# Editing a nanobody against flagellar protein FliS

Target, bacterial flagellar protein FliS: MQNYTTLNNRRPNMNPYLVKDILEATQQQLVIKLYDLAIVSCKKHELRKTNNAIQALIDALNFEEENASQIATGLFKLYKYCQDQMRNSNYPIVVRILSELRESWVSVFNNN

Starting nanobody (both chains are numbered sequentially): EVQLVESGGGLVQAGGSLRLSCVASGIDFSSAVLAWYRQPPGNERDWVATILLSMTFYADSVKGRFTVSRDNAKNTLYLQMNSLEPEDTATYYCWDDEDSIWGQGTLVTVSS

In silico complex, binder last:
Amino acid sequence: MQNYTTLNNRRPNMNPYLVKDILEATQQQLVIKLYDLAIVSCKKHELRKTNNAIQALIDALNFEEENASQIATGLFKLYKYCQDQMRNSNYPIVVRILSELRESWVSVFNNN
Amino acid sequence: EVQLVESGGGLVQAGGSLRLSCVASGIDFSSAVLAWYRQPPGNERDWVATILLSMTFYADSVKGRFTVSRDNAKNTLYLQMNSLEPEDTATYYCWDDEDSIWGQGTLVTVSS
């Protein structure tokens, strides 16, 4: 999500792949860990754990990013839908949606 | 004043194809979380597919055979069903998550 990258206006003479890997890894690992927590807890039918993990994904949305406002709104609606489905014990819907979103994030992170 | 009207159901032979439509009114269609569910005779309503923006999600039982799509200019949600099996026999409903509204349903009967 995220990304306000760059309060740092200066570019030190560093290996670009090293800098990118460090920044992407911390962001990737956080987002991916939240998805994994939600998916695992959903498979165990754990409503509070699942919806708390999804809430953390909601809270991480940044509606101020350019070009991202429609996507952030869409993710917000989809995360809320998943929380509602958990309250209705519709666990397979939540697993499917979160798993496919997770893979989309992995794809984006790997193609940078 | 929110309405969802399904159509396109009918009798079709196994292996055949059918396209269902759901015309929506009174909602912000282009940003809605919309879904198809089905209720086989004598059974509970099962999730089939969900769409938001360009993101689509499918139940395992229909993945690869069914395609959900929408036409924002016509406020219409579609379900293209291919390679139909007798187990696909059900009343199909569209669902608008934000308003928690079902359509009246359209019956699909797949004969052997």

All structures and binding outcomes described here are computed predictions, and none comes from an assay.

## Design 1: T50F

Provided T50F is present, the binder's hold on the target is predicted to loosen relative to the template (the best design so far, here the starting nanobody). T50, in CDR2, rests against target Y81 and hydrogen-bonds to it. The variant has no reliable placement, perhaps because a phenyl ring is too large for this site.

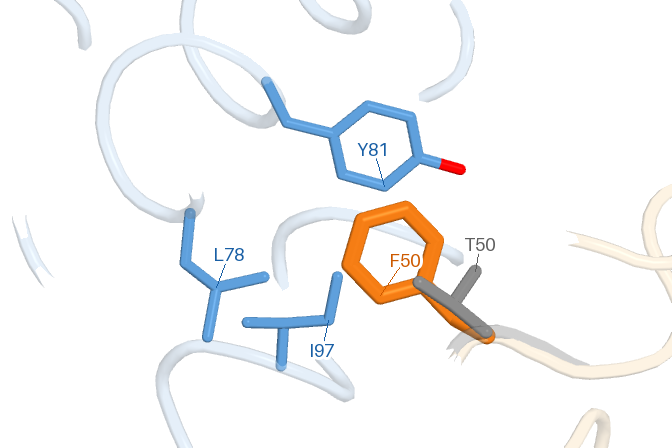
T50F overlaid on the template's pose near target L78, Y81 and I97, with the old side chain gray, the new one orange and target residues blue. In every panel, a dashed line is a polar contact in that particular model; a bond that most other predictions lack is treated as absent in the text.

## Design 2: F57R

Once F57R is made, the binder is expected to grip the target more loosely than the template does. F57, in CDR2, lies across target L78, I97, E100 and L101. Arginine could in principle pair with E100, but the binding mode becomes uncertain, suggesting that this largely hydrophobic patch prefers a nonpolar ring.

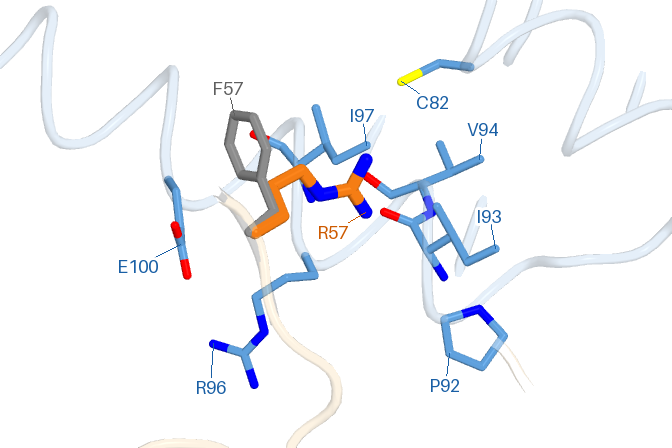
F57R overlaid on the template's pose near target I93, R96, I97 and E100.

## Design 3: L52M and L53D

Given L52M and L53D, the variant is expected to surpass the template in binding the target. Within CDR2, M52 keeps the leucine's contacts with target G74 and L78, while D53 grazes target Q70, as L53 does, and also G74. Flexible methionine may fit the helix better, and aspartate may suit the interface rim, but this comparison cannot separate them. Both edits enter the template.

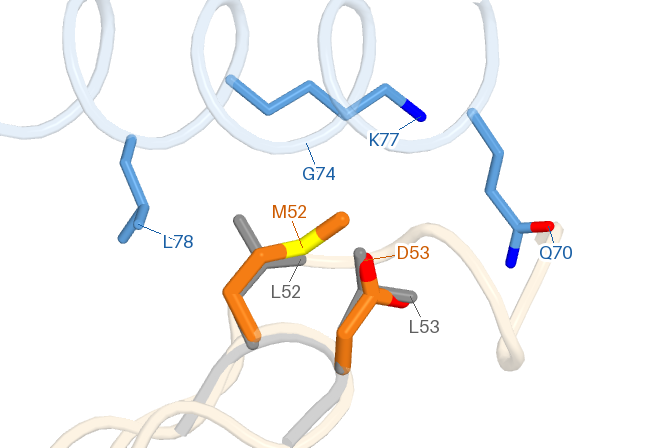
L52M and L53D with target Q70, G74, K77 and L78.

## Design 4: M55V and D97Y

If the binder undergoes M55V and D97Y, its complex with the target is predicted to form far less readily. M55, in CDR2, contacts target L78, and D97, in CDR3, lies against target Y81 near the like-charged D84. Although tyrosine removes that charge, the variant cannot be placed with confidence. Valine's short reach or tyrosine's bulk could be responsible.

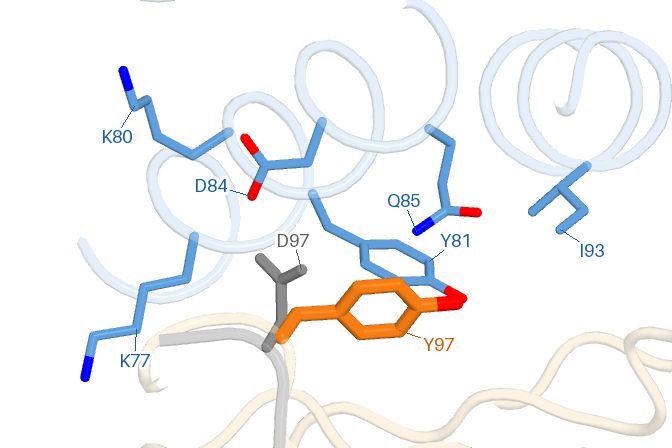
D97Y overlaid on the template's pose near target K77, Y81, D84 and Q85.

## Design 5: A35V and W95V

A35V with W95V may render the binder much less potent at binding the target than the template. A35 (CDR1) and W95 (CDR3) only brush target Y81, yet the variant has no dependable pose. Such light contacts do not explain the loss, and either residue may help support the nanobody's own binding face.

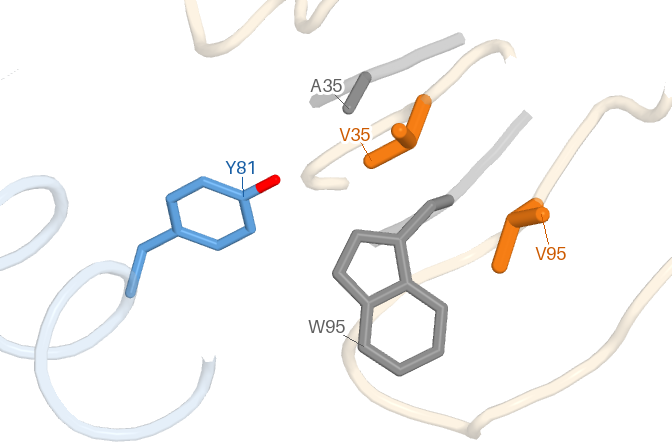
A35V and W95V with target Y81.

## Design 6: T50V

Predicted binding affinity following T50V turns out much higher. Valine has nearly the shape of threonine, with a methyl in place of the hydroxyl. It gives up the hydrogen bond to target Y81, still leans on that ring and gains target I93, which binder framework residue Y37 ceases to contact. The site appears to favor a compact nonpolar group over a hydrogen bond, and V50 joins the template.

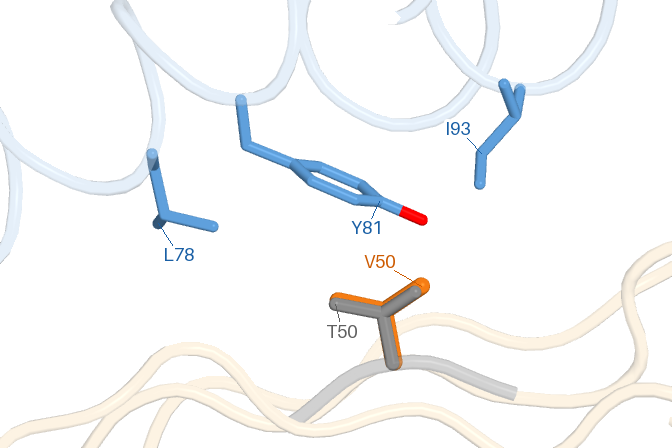
T50V with target L78, Y81 and I93.

## Design 7: D53R and E98L

Provided D53R and E98L are present, the binder's modelled hold on the target loosens sharply. D53 only skims target Q70 and G74, whereas E98, in CDR3, forms a salt bridge with target K77. No trustworthy pose emerges. Leucine cannot make that bridge, a plausible cause, although the charge reversal at 53 may also contribute.

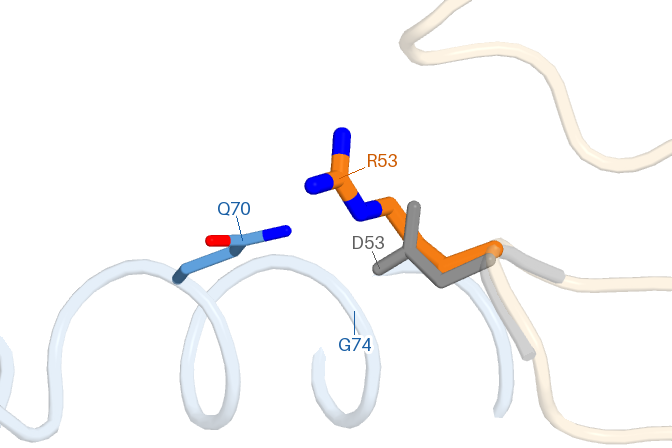
D53R overlaid on the template's pose near target Q70 and G74.

## Design 8: V50Y and Y58L

Once V50Y and Y58L are made, the binder is predicted to grip the target far more loosely than the template does. V50 nestles against target Y81 and I93, while Y58, also in CDR2, just reaches target R96. The variant's placement is unresolved. Crowding by a ring at 50 would agree with T50F, but Y58L cannot be excluded.

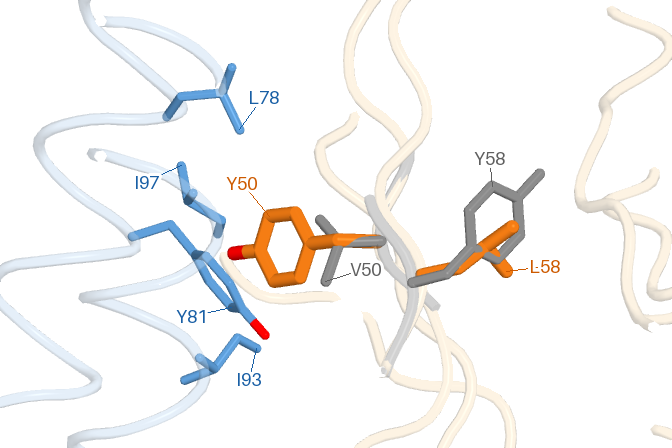
V50Y and Y58L overlaid on the template's pose near target L78, Y81, I93 and I97.

## Design 9: M55F

Given M55F, the variant is expected to fall short of the template in binding the target. In the template, M55 contacts target G74 and L78. Phenylalanine keeps L78 and reaches target L101 but leaves G74. A flexible chain may follow the helix surface at this glycine better than a rigid ring can.

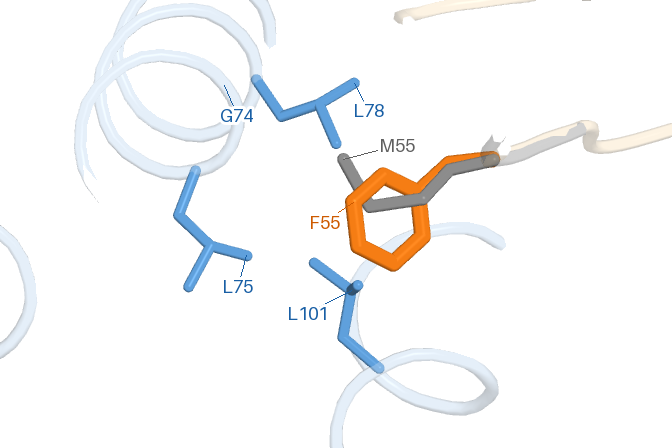
M55F with target G74, L75, L78 and L101.

## Design 10: E98Y

If the binder undergoes E98Y, its complex is expected to form much less readily. The salt bridge from E98 to target K77 gives way to a glancing contact with the tyrosine. Because this edit stands alone, it points to the negative charge at 98 as an important partner for the lysine.

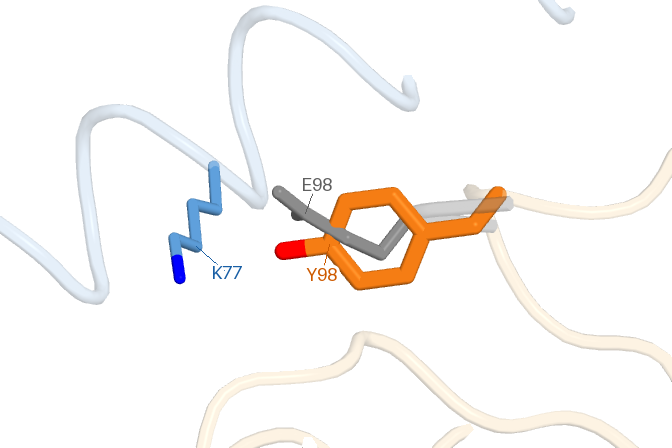
E98Y with target K77.

## Design 11: F57I and Y58N

F57I with Y58N may leave the binder far less potent against the target than the template. The edits remove the ring that covers target L78, I97, E100 and L101, along with its neighbor at the edge of target R96, and the pose becomes indeterminate. Isoleucine is hydrophobic but may be too small to span the patch, though the two effects are not separated.

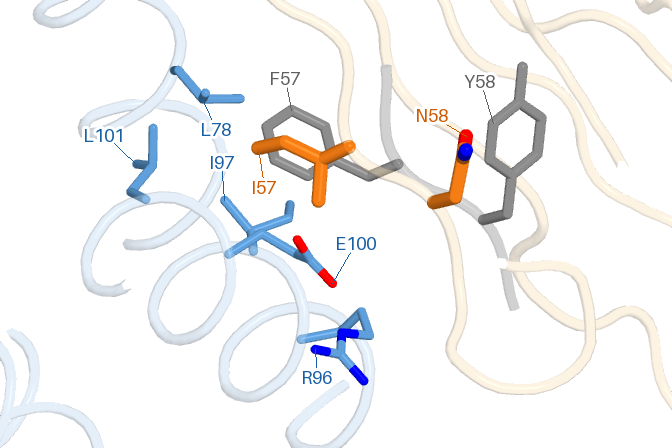
F57I and Y58N with target L78, R96, I97, E100 and L101.

## Design 12: M55I

Computed binding affinity following M55I turns out much lower. Methionine lies along target G74 and L78, whereas the isoleucine variant finds no credible pose. Both residues are nonpolar and similar in volume, so shape probably matters: isoleucine is shorter and branches next to the backbone, like the valine in design 4.

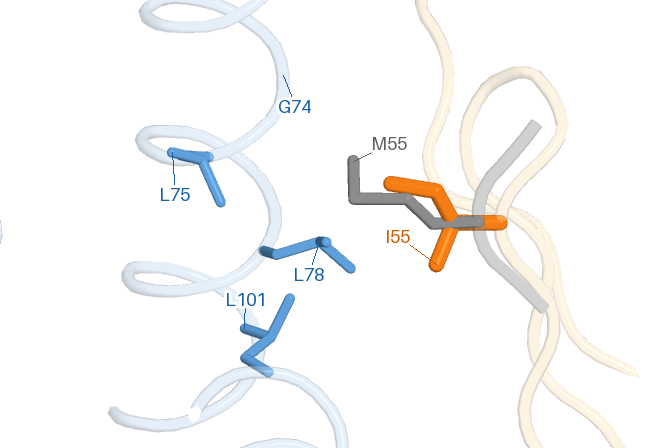
M55I with target G74, L75, L78 and L101.

## Design 13: F57Y and D97T

Provided F57Y and D97T are present, the binder's hold is predicted to loosen greatly. Tyrosine adds a hydroxyl to the ring facing the target's L78 and L101 patch, and threonine replaces the aspartate beside target Y81 and D84. The variant cannot be reliably positioned, and either edit could be the cause. As in design 4, removing the like charge near D84 brings no net benefit alongside the other edit.

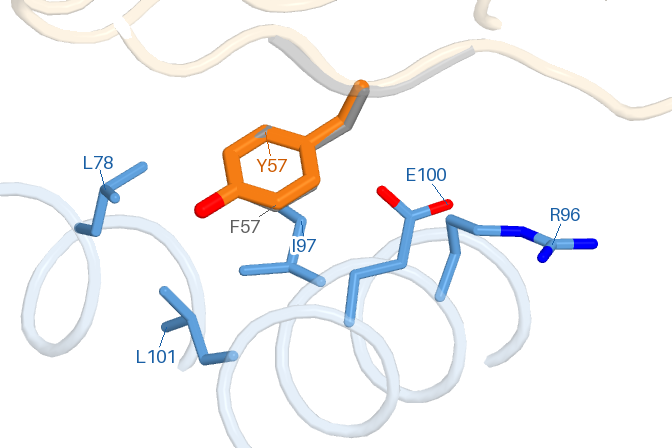
F57Y overlaid on the template's pose near target L78, R96, I97, E100 and L101.

## Design 14: V50Q and F57H

Once V50Q and F57H are made, the binder is expected to grip much more loosely than the template does. Both put polar groups at largely nonpolar contacts, with target Y81 and I93 for position 50 and with target L78, I97 and L101 for position 57. No convincing binding mode results. Burying polar atoms without partners is a likely cost at either site.

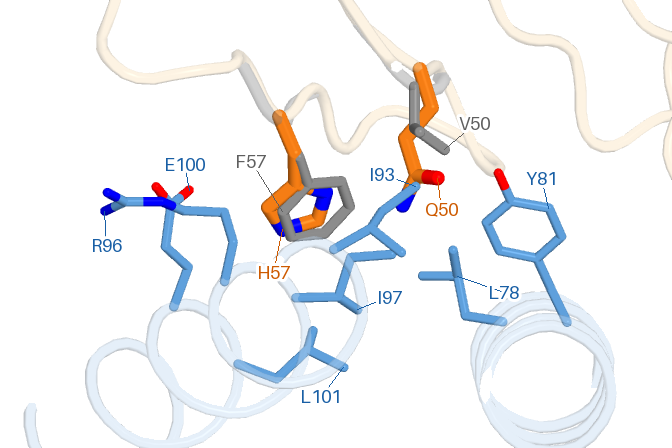
V50Q and F57H overlaid on the template's pose near target L78, Y81, I93, I97 and L101.

## Design 15: A32T

Given A32T, the variant is expected to bind the target better than the template does. Neither alanine nor threonine at this CDR1 position makes a lasting contact with the target, so contacts do not account for the gain. An effect on the loop's shape is possible. T32 is carried into the template.

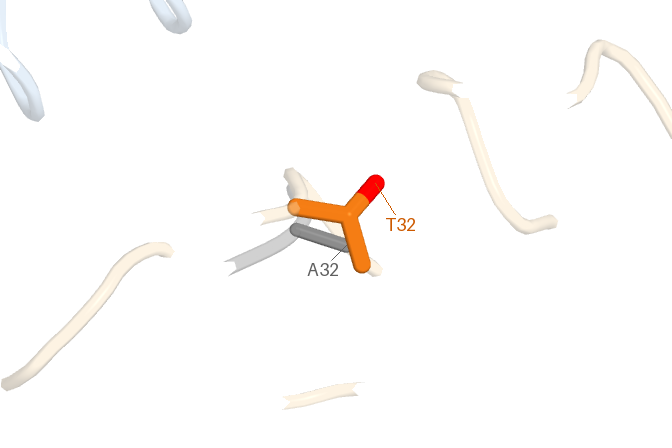
A32T, with no target residue near enough to be drawn.

## Design 16: V33I

If the binder undergoes V33I, its complex is predicted to form far less readily. Isoleucine at this CDR1 position touches target K77, L78 and Y81, just as valine does. Elsewhere, however, binder M55 loses target G74, and the salt bridge from binder E98 to K77 breaks. The extra carbon may wedge a snug interface slightly apart.

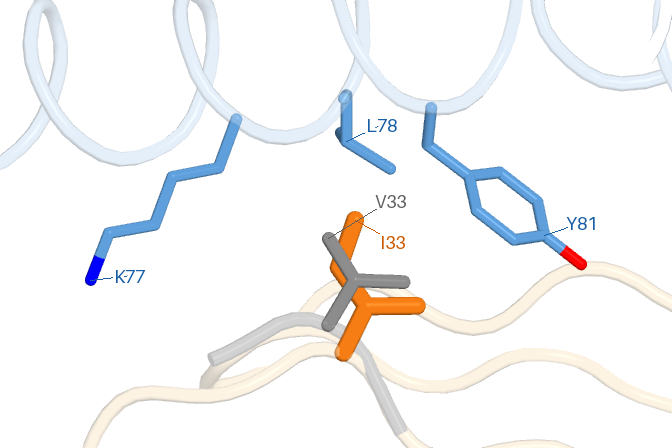
V33I with target K77, L78 and Y81.

## Design 17: M52L

M52L may render the binder much less potent at binding than the template. By now M52 contacts target K77 as well as G74 and L78. Restoring leucine forfeits K77, while binder V33 loses L78 and binder M55 loses G74. Since D53 stays in place, this reversion isolates a benefit of methionine in this template, probably from an unbranched chain that lets its neighbors sit closely.

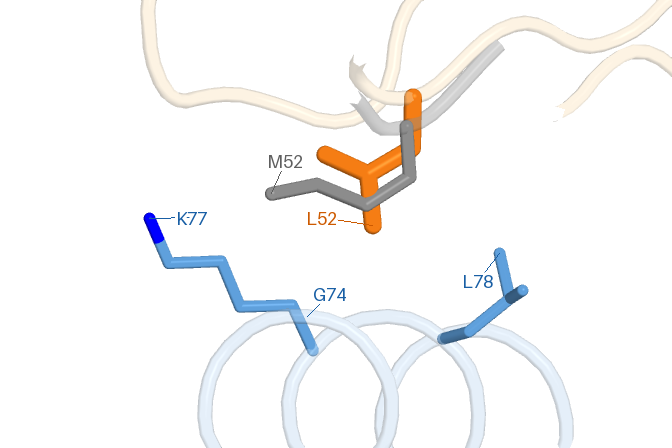
M52L with target G74, K77 and L78.

## Design 18: M55F and F57V

Predicted binding affinity following M55F and F57V turns out lower. The pose shifts, and F55 takes over target L78, I97, E100 and L101, the patch formerly covered by F57, while V57 lies against target R96 and E100. Position 55 loses target G74, and binder framework residue K63 loses its salt bridge to E100. A ring can evidently reach the patch from 55, but apparently at the expense of surrounding contacts.

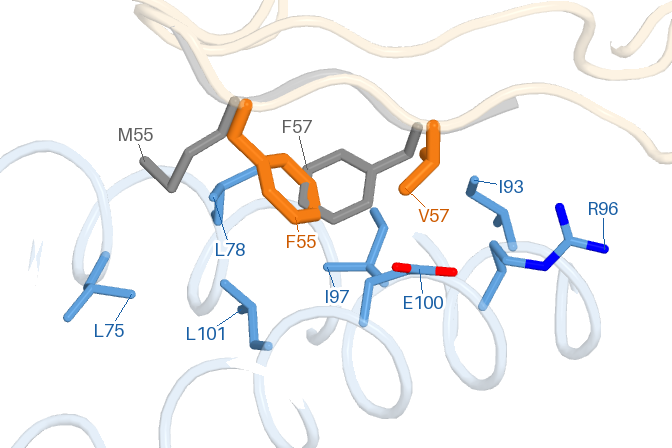
M55F and F57V with target L78, R96, I97, E100 and L101.

## What FliS asks of a binder

The best overall is design 15, which combines A32T, T50V, L52M and L53D. It is predicted to bind far better than the starting nanobody, and its interface is modelled with confidence.

Its sequence is: EVQLVESGGGLVQAGGSLRLSCVASGIDFSSTVLAWYRQPPGNERDWVAVIMDSMTFYADSVKGRFTVSRDNAKNTLYLQMNSLEPEDTATYYCWDDEDSIWGQGTLVTVSS

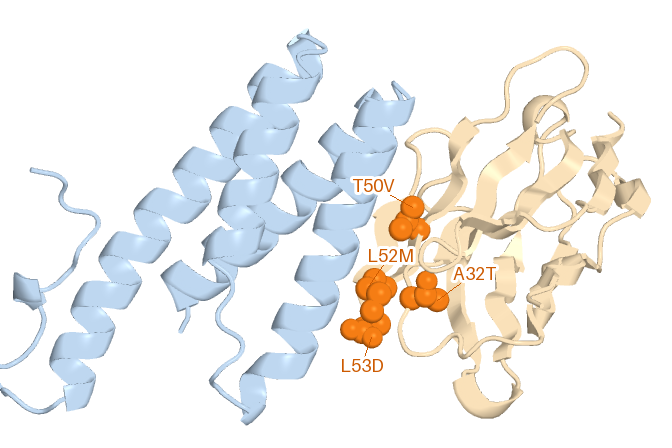
The whole final complex, with the target pale blue, the binder pale orange and side chains that differ from the start as orange spheres.

The predictions favor a closely fitted, nonpolar center over the target's helical surface. Binder positions 33 and 50 suit valine around target Y81. Methionines at 52 and 55 follow target G74 and L78, and phenylalanine at 57 covers target L78, I97 and L101. Away from direct contact, threonine is preferred to alanine at 32.

Around this center, the predictions favor glutamate at 98 opposite target K77, whose other partners include the backbone of binder S31. The binder's framework also contributes in the model, although no edit tests it: Y37 hydrogen-bonds to target Y81 and Q85, W47 rests on target I93 and R96, and D60 and K63 form salt bridges with target R96 and E100, respectively.

The predictions disfavor a ring at 50, isoleucine at 33, leucine at 52, isoleucine or phenylalanine at 55, arginine at 57 and loss of the charge at 98. Other replacements of F57, and those at 35, 58, 95 and 97, also fare poorly in the models, though only as parts of paired edits.